Client: The binder, a nanobody, covers a patch of helices and adjoining loops on endoribonuclease YbeY.

The target sequence: MIHHQVNEEFQTWVDTDHLQNYARKTLVYLDAVDCDLTIVISSNADIQELNRTYRHIDAPTDVLSFVYDMIDPETNARYLGDIIISAEKLKEQADQAGHSIDKELCILIVHGVLHLYGYDHEAEEGDPVMMPLQDKIIEAIFTA

The starting nanobody: EVQLVESGGGLVQAGGSLRLSCVASGIDVDGAPHAWYRQPPGNERDWVATISIRGTKYADSVKGRFTVSRDNAKNTLYLQMNSLEPEDTATYYCWDKLREIWGQGTLVTVSS

Predicted complex (target, then binder):
Amino acid sequence: MIHHQVNEEFQTWVDTDHLQNYARKTLVYLDAVDCDLTIVISSNADIQELNRTYRHIDAPTDVLSFVYDMIDPETNARYLGDIIISAEKLKEQADQAGHSIDKELCILIVHGVLHLYGYDHEAEEGDPVMMPLQDKIIEAIFTA
Amino acid sequence: EVQLVESGGGLVQAGGSLRLSCVASGIDVDGAPHAWYRQPPGNERDWVATISIRGTKYADSVKGRFTVSRDNAKNTLYLQMNSLEPEDTATYYCWDKLREIWGQGTLVTVSS
Repeated sequence: MIHHQVNEEFQTWVDTDHLQNYARKTLVYLDAVDCDLTIVISSNADIQELNRTYRHIDAPTDVLSFVYDMIDPETNARYLGDIIISAEKLKEQADQAGHSIDKELCILIVHGVLHLYGYDHEAEEGDPVMMPLQDKIIEAIFTA
Repeated sequence: EVQLVESGGGLVQAGGSLRLSCVASGIDVDGAPHAWYRQPPGNERDWVATISIRGTKYADSVKGRFTVSRDNAKNTLYLQMNSLEPEDTATYYCWDKLREIWGQGTLVTVSS
């Protein structure tokens, strides 16, 4: 189950059906459709507070991932964790890259899911092992 | 366009072996999750095996007898079937899990 929450002010910025599809296809690629996670589309202010509290960095960032990796004892579903995305950074990065907000949403979701699944827990940003996989998944999502 | 084309089916005696191929076009099979299903005459499609980035999985009825693999250079998936039994008689289908695309199937008949 992919749960999502979009702050009221950003509900027209993202297509939640696409959000669901990108997360689902990433889990399908990983053969992990039995996993649950939550994606939150929030603000710079909200993510800055989380970044300050949990990472000790008082600045906004594009995405934060909180790994839980737990088994729900009643459903046996594996809960991977939460992905928090700044809508403002999403828009800014899409503009800078010269592509749509929707494409940038896919990039951040794939990145976040891979991180929750454990591909990035030992790596710095831009980990060479994770980036080729991320690119393959994005390409596969947009092929056909 | 995106296509999956199975081949290698045919008539084989019980205890024999057969290798099925699934050639993909328009997509890359490397890393992407694919599965083999089979449909016995007059029955529904049953899952047989999956290959993905996490490795391979098999239905209990085929474990130890069937092996799924891929050749990325040929963009082809394989199902090696050994120790075939009459109960293995079915049309075998290749399935792209990500894009939800089926091949047309290849018939395997196992005679006693």

Consultant: Every structure and outcome here is computed, not measured. Numbering runs sequentially along each chain, without an antibody scheme. Mutated residues are the binder's, and their contact partners are the target's. Each variant is made from the incumbent, the best design so far, and compared with it.

Client: Ile27 grazes target Thr143, Asp30 forms a salt bridge with Lys136, and Gly31 brushes Tyr29. With Ile27 to Asp, Asp30 to Gly and Gly31 to Ser, does binding match, exceed or fall short of the incumbent's?

Consultant: Predicted binding falls short, and no reliable pose emerges. Removing the salt bridge may contribute, but the mutations aren't separated.

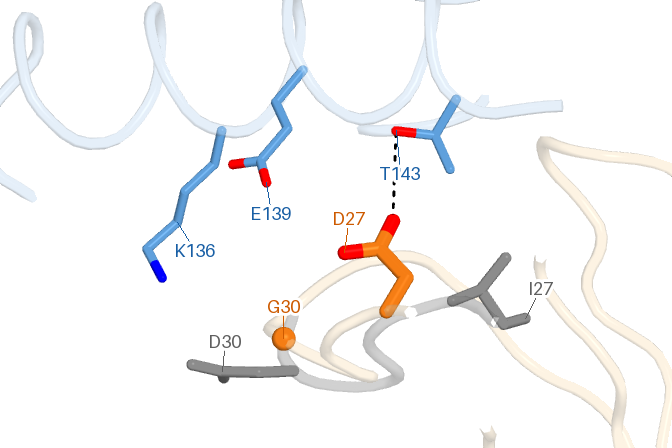
Ile27 to Asp and Asp30 to Gly, old side chains gray and new orange, with target Lys136, Glu139 and Thr143 in blue. Dashes in these pictures mark polar contacts in a single prediction; the text counts only contacts that most of the models share.

Client: Lys57 pairs with target Asp31, Leu98 rests against Lys25, Val28 and Ala140, and Arg99 touches Ala140 and hydrogen-bonds to its backbone. Is the variant with Lys57 to Asn, Leu98 to Trp and Arg99 to Met better?

Consultant: No, it's predicted to be far poorer. Its placement is too uncertain for contacts to explain why.

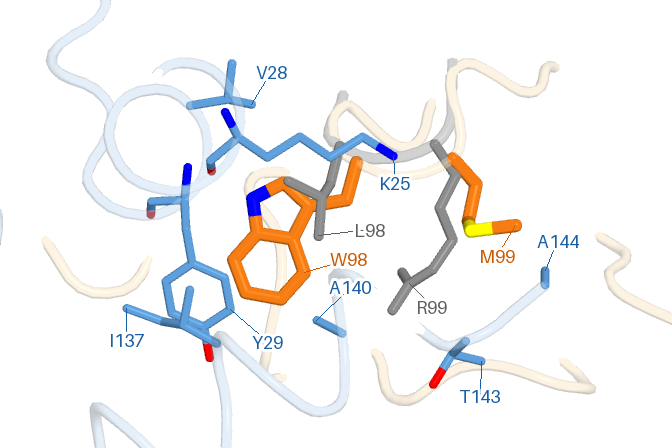
Leu98 to Trp and Arg99 to Met, overlaid on the earlier pose beside target Lys25, Val28 and Ala140.

Client: Ala32 skims target Tyr29, Ser52 skims Asp31, and Arg54 contacts Leu30 and Asp31 while hydrogen-bonding to Tyr117. Do Ala32 to Trp, Ser52 to His and Arg54 to Met gain or lose affinity?

Consultant: They lose much predicted affinity, leaving no trustworthy pose. Added bulk or the loss of arginine's polar tip could be responsible.

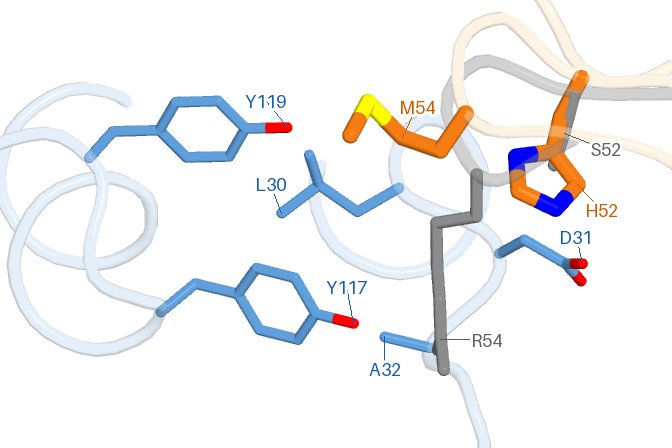
Arg54 to Met and Ser52 to His, overlaid on the earlier pose beside target Leu30, Asp31 and Tyr117.

Client: Does Ala32 to Pro alone, at that glancing contact with target Tyr29, make a better or worse binder?

Consultant: A better one in the predictions, and the new incumbent. Pro32 sits against Tyr29 and binder Pro33 reaches target Asp31, although binder Glu100 loses its salt bridge to Arg24. Proline probably suits the aromatic ring and steadies the CDR1 loop.

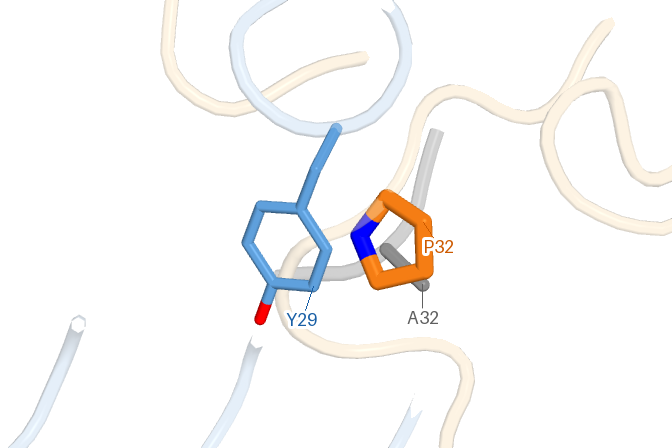
Ala32 to Pro beside target Tyr29.

Client: Ser52 now hydrogen-bonds to target Asp31. Arg54 touches Asp31, bonds to Tyr117 and lies near the similarly charged Arg78, while Leu98 contacts Lys25, Val28 and Ala140. Do Ser52 to Glu, Arg54 to Thr and Leu98 to Arg improve the binder?

Consultant: No, it's modelled as far worse, with no dependable placement. Glutamate might repel Asp31, though any of the three could be responsible.

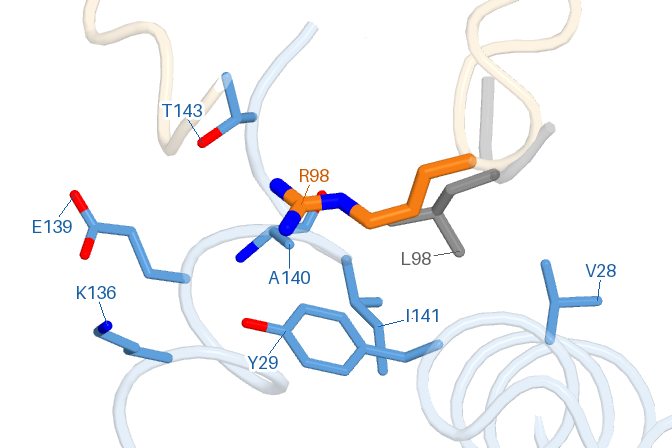
Leu98 to Arg, overlaid on the earlier pose beside target Val28, Tyr29 and Ala140.

Client: Lys97 leans on target Val28 and forms a salt bridge with Asp31. Is Lys97 to Glu a gain or a loss?

Consultant: A predicted gain, and it carries forward. Glu97 keeps the Val28 contact but puts a negative charge near Asp31, so the contacts don't explain the improvement.

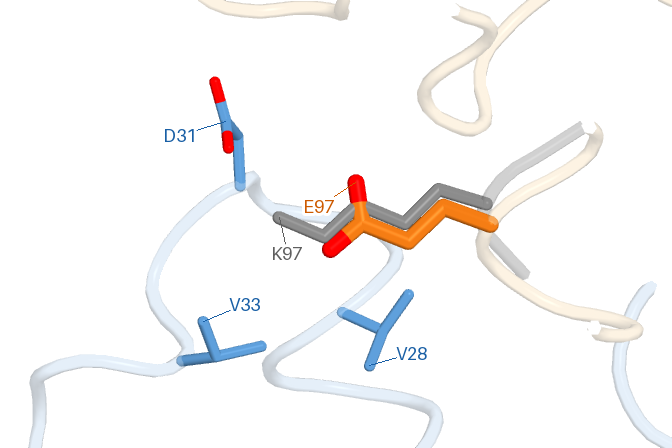
Lys97 to Glu with target Val28, Asp31 and Val33.

Client: Arg54 hydrogen-bonds to target Tyr117 and the Asp31 backbone, Glu97 touches Val28, and Arg99 bonds to the Ala140 backbone. With Arg54 to Lys, Glu97 to Gln and Arg99 to His, does binding match, exceed or trail the incumbent's?

Consultant: It's expected to exceed it, so all three stay. Lys54 preserves arginine's contacts, Gln97 holds Val28 without a like charge beside Asp31, and His99 bonds to the backbones of Ala140 and Thr143. Reduced repulsion or the added bond may help, but neither is isolated.

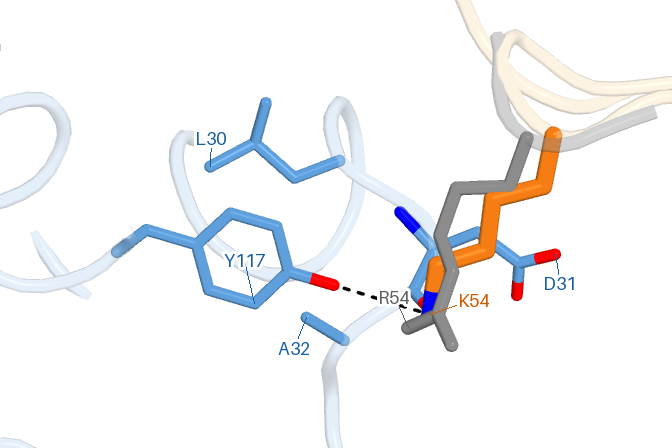
Arg54 to Lys with target Leu30, Asp31 and Tyr117.

Client: Leu98 still nestles against target Lys25, Val28 and Ala140. Does Leu98 to Gly gain or lose affinity?

Consultant: Computed affinity drops sharply, and the pose is unresolved. Glycine presumably leaves that largely nonpolar patch uncovered and loosens CDR3.

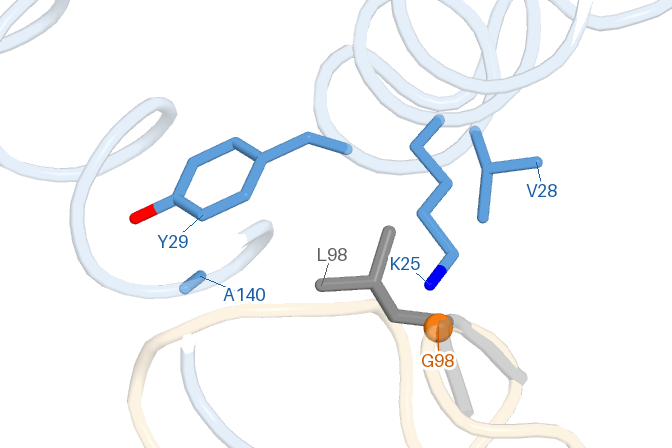
Leu98 to Gly, overlaid on the earlier pose beside target Lys25, Val28 and Ala140.

Client: Lys54 lies against target Asp31, bonding to its backbone and to Tyr117. Does Lys54 to Phe give a better or worse binder?

Consultant: A far worse one, by prediction. Phe54 presses on Leu30 and Tyr117 without those hydrogen bonds. Binder Ser52 also loses its bond to Asp31, and binder Ile53 leaves Leu30. This spot seems to need a flexible hydrogen-bond donor, probably a positive one.

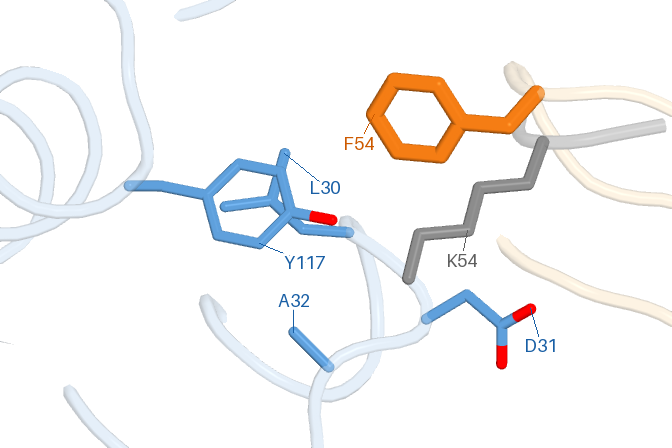
Lys54 to Phe with target Leu30, Asp31 and Tyr117.

Client: Ile53 is tucked against target Leu30 and Leu133. Does Ile53 to Tyr make a better binder?

Consultant: No, a much worse one in the predictions. Tyr53 contacts Tyr29 and Leu30 but gives up Leu133. Binder Ser52 loses its Asp31 bond, and binder Lys54 shifts from Asp31 to the Leu30 backbone. The larger ring likely displaces CDR2.

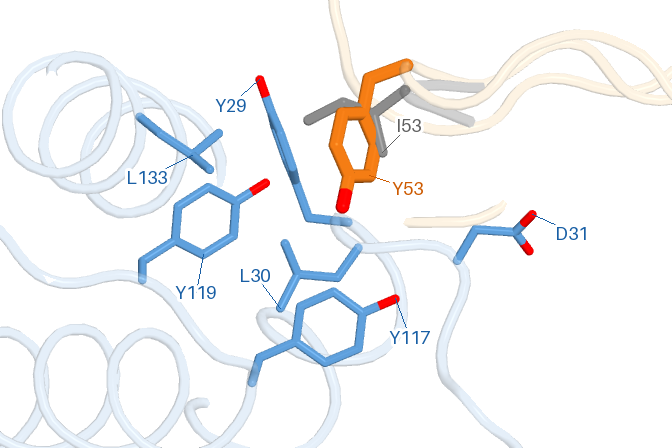
Ile53 to Tyr with target Tyr29, Leu30 and Leu133.

Client: Back at the contact with target Lys25, Val28 and Ala140, is Leu98 to Trp a gain or a loss?

Consultant: A large predicted loss. Trp98 keeps those partners, adds Tyr29 and Ile141, and bonds to the Ala140 backbone. Binder Pro33 and Lys54 gain contacts too. However, binder Val2 leaves Ala144, and the bonds from binder Ser52 to Asp31 and His99 to Ala140 disappear. Accommodating the bulk probably disturbs the wider fit.

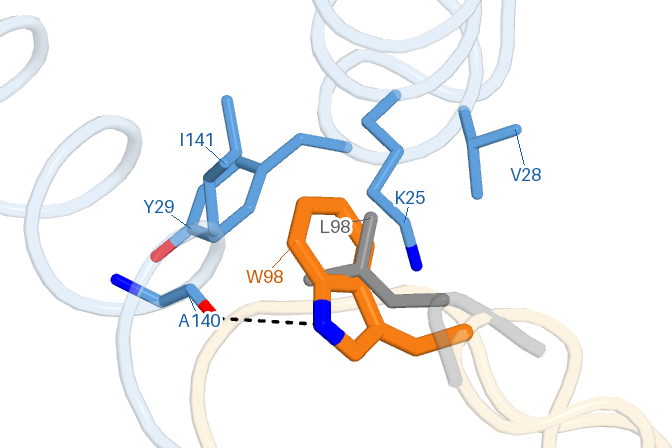
Leu98 to Trp with target Lys25, Val28, Tyr29, Ala140 and Ile141.

Client: With Leu98 to Arg alone, on that same patch, does binding match, exceed or fall short of the incumbent's?

Consultant: Modelled binding falls far short, without a credible pose. Taken with glycine and tryptophan, this suggests the patch prefers a medium-sized nonpolar side chain.

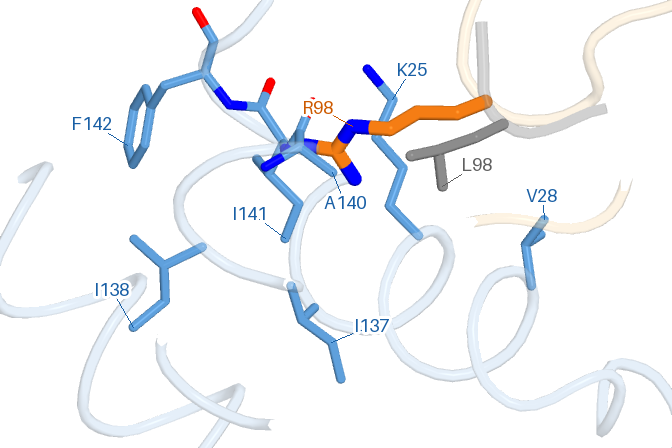
Leu98 to Arg, overlaid on the earlier pose beside target Lys25, Val28 and Ala140.

Client: Pro33 rests on target Val28 and Tyr29. Is the Pro33 to Leu variant better than the incumbent?

Consultant: No, it's expected to bind far more poorly. Leu33 leaves both and touches Asp31 instead. Proline's compact, rigid ring may be what seats this loop on the helix.

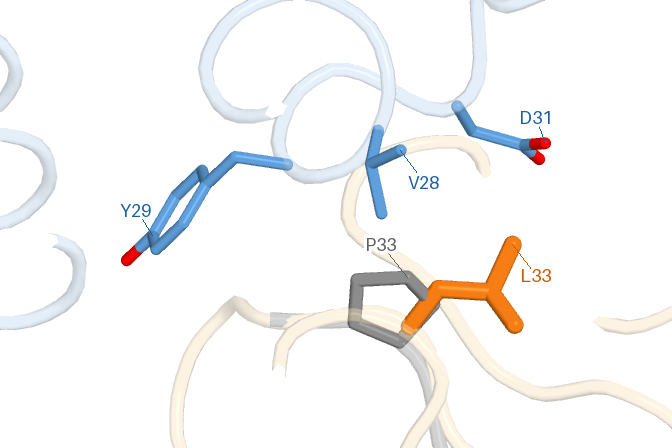
Pro33 to Leu with target Val28, Tyr29 and Asp31.

Client: Asp30 pairs with target Lys136, Pro32 contacts Tyr29, and Lys54 bonds to Tyr117 and the Asp31 backbone. Do Asp30 to Gln, Pro32 to Val and Lys54 to Gln gain or lose affinity?

Consultant: They lose a great deal of predicted affinity. Gln30 only grazes Tyr29 and Lys136, and Val32 only brushes Tyr29 and Ala140. Gln54 still touches Asp31 but bonds to the Leu30 backbone instead. Each mutation could contribute.

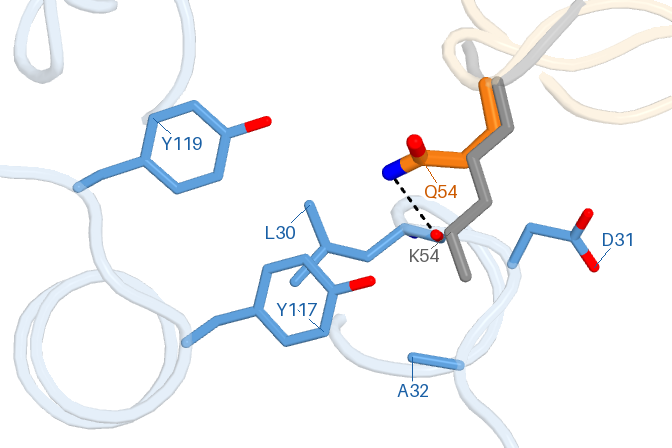
Lys54 to Gln with target Leu30, Asp31 and Tyr117.

Client: Ser52 touches target Asp31 and hydrogen-bonds to it. Does Ser52 to Tyr make the binder better or worse?

Consultant: Far worse, as computed. Tyr52 keeps both interactions, but binder Ile53 loses Leu30 and Leu133, and binder Lys54 loses its Asp31 backbone bond. The ring probably crowds its neighbours out of position.

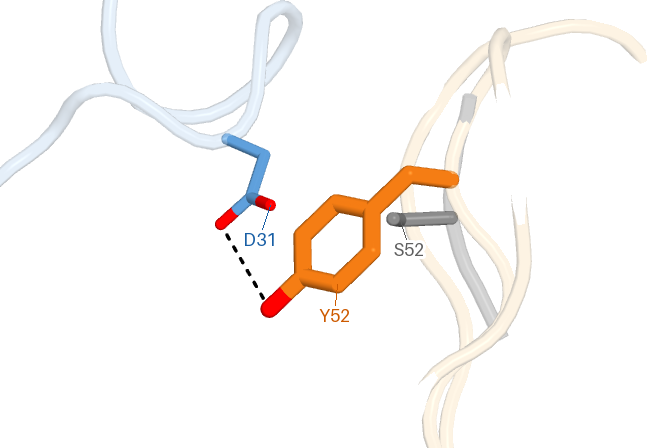
Ser52 to Tyr beside target Asp31.

Client: Which design is best overall?

Consultant: The one carrying Ala32 to Pro, Arg54 to Lys, Lys97 to Gln (by way of Glu) and Arg99 to His. It's predicted to bind far better than the start, with a confidently modelled interface.

Its sequence: EVQLVESGGGLVQAGGSLRLSCVASGIDVDGPPHAWYRQPPGNERDWVATISIKGTKYADSVKGRFTVSRDNAKNTLYLQMNSLEPEDTATYYCWDQLHEIWGQGTLVTVSS

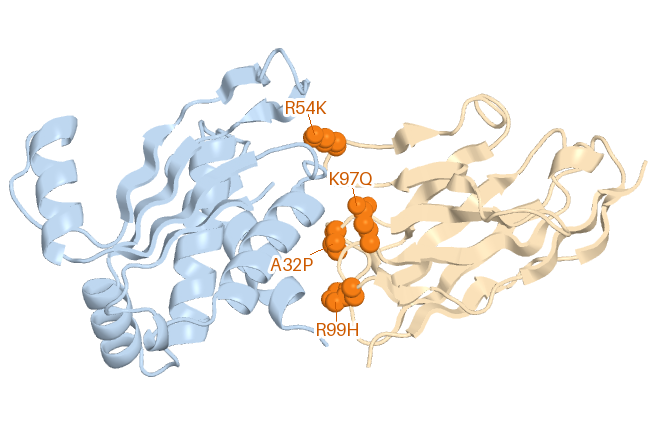
The final complex, target pale blue and binder pale orange, with side chains that differ from the start as orange spheres.

Client: What does this target want from a binder?

Consultant: The predictions favor closely fitted nonpolar side chains: binder Leu98 on target Lys25, Val28 and Ala140, binder Ile53 on Leu30 and Leu133, and prolines at 32 and 33 over target Val28 and Tyr29.

Around target Asp31, they favor a small hydrogen-bonding residue at binder position 52 and a long, positive donor at 54 that also reaches Tyr117. Position 97 needs no positive charge, although Gln97, Lys54 and His99 improve the prediction only as a tested set. Salt bridges from binder Asp30, Lys57 and Glu100 to target Lys136, Asp31 and Arg24, respectively, also appear, but none is tested alone.

The predictions argue against aromatic rings at binder positions 52, 53, 54 and 98, glycine or arginine at 98, and leucine at 33. They favor preserving the fit of neighbouring residues over adding contacts with a larger side chain.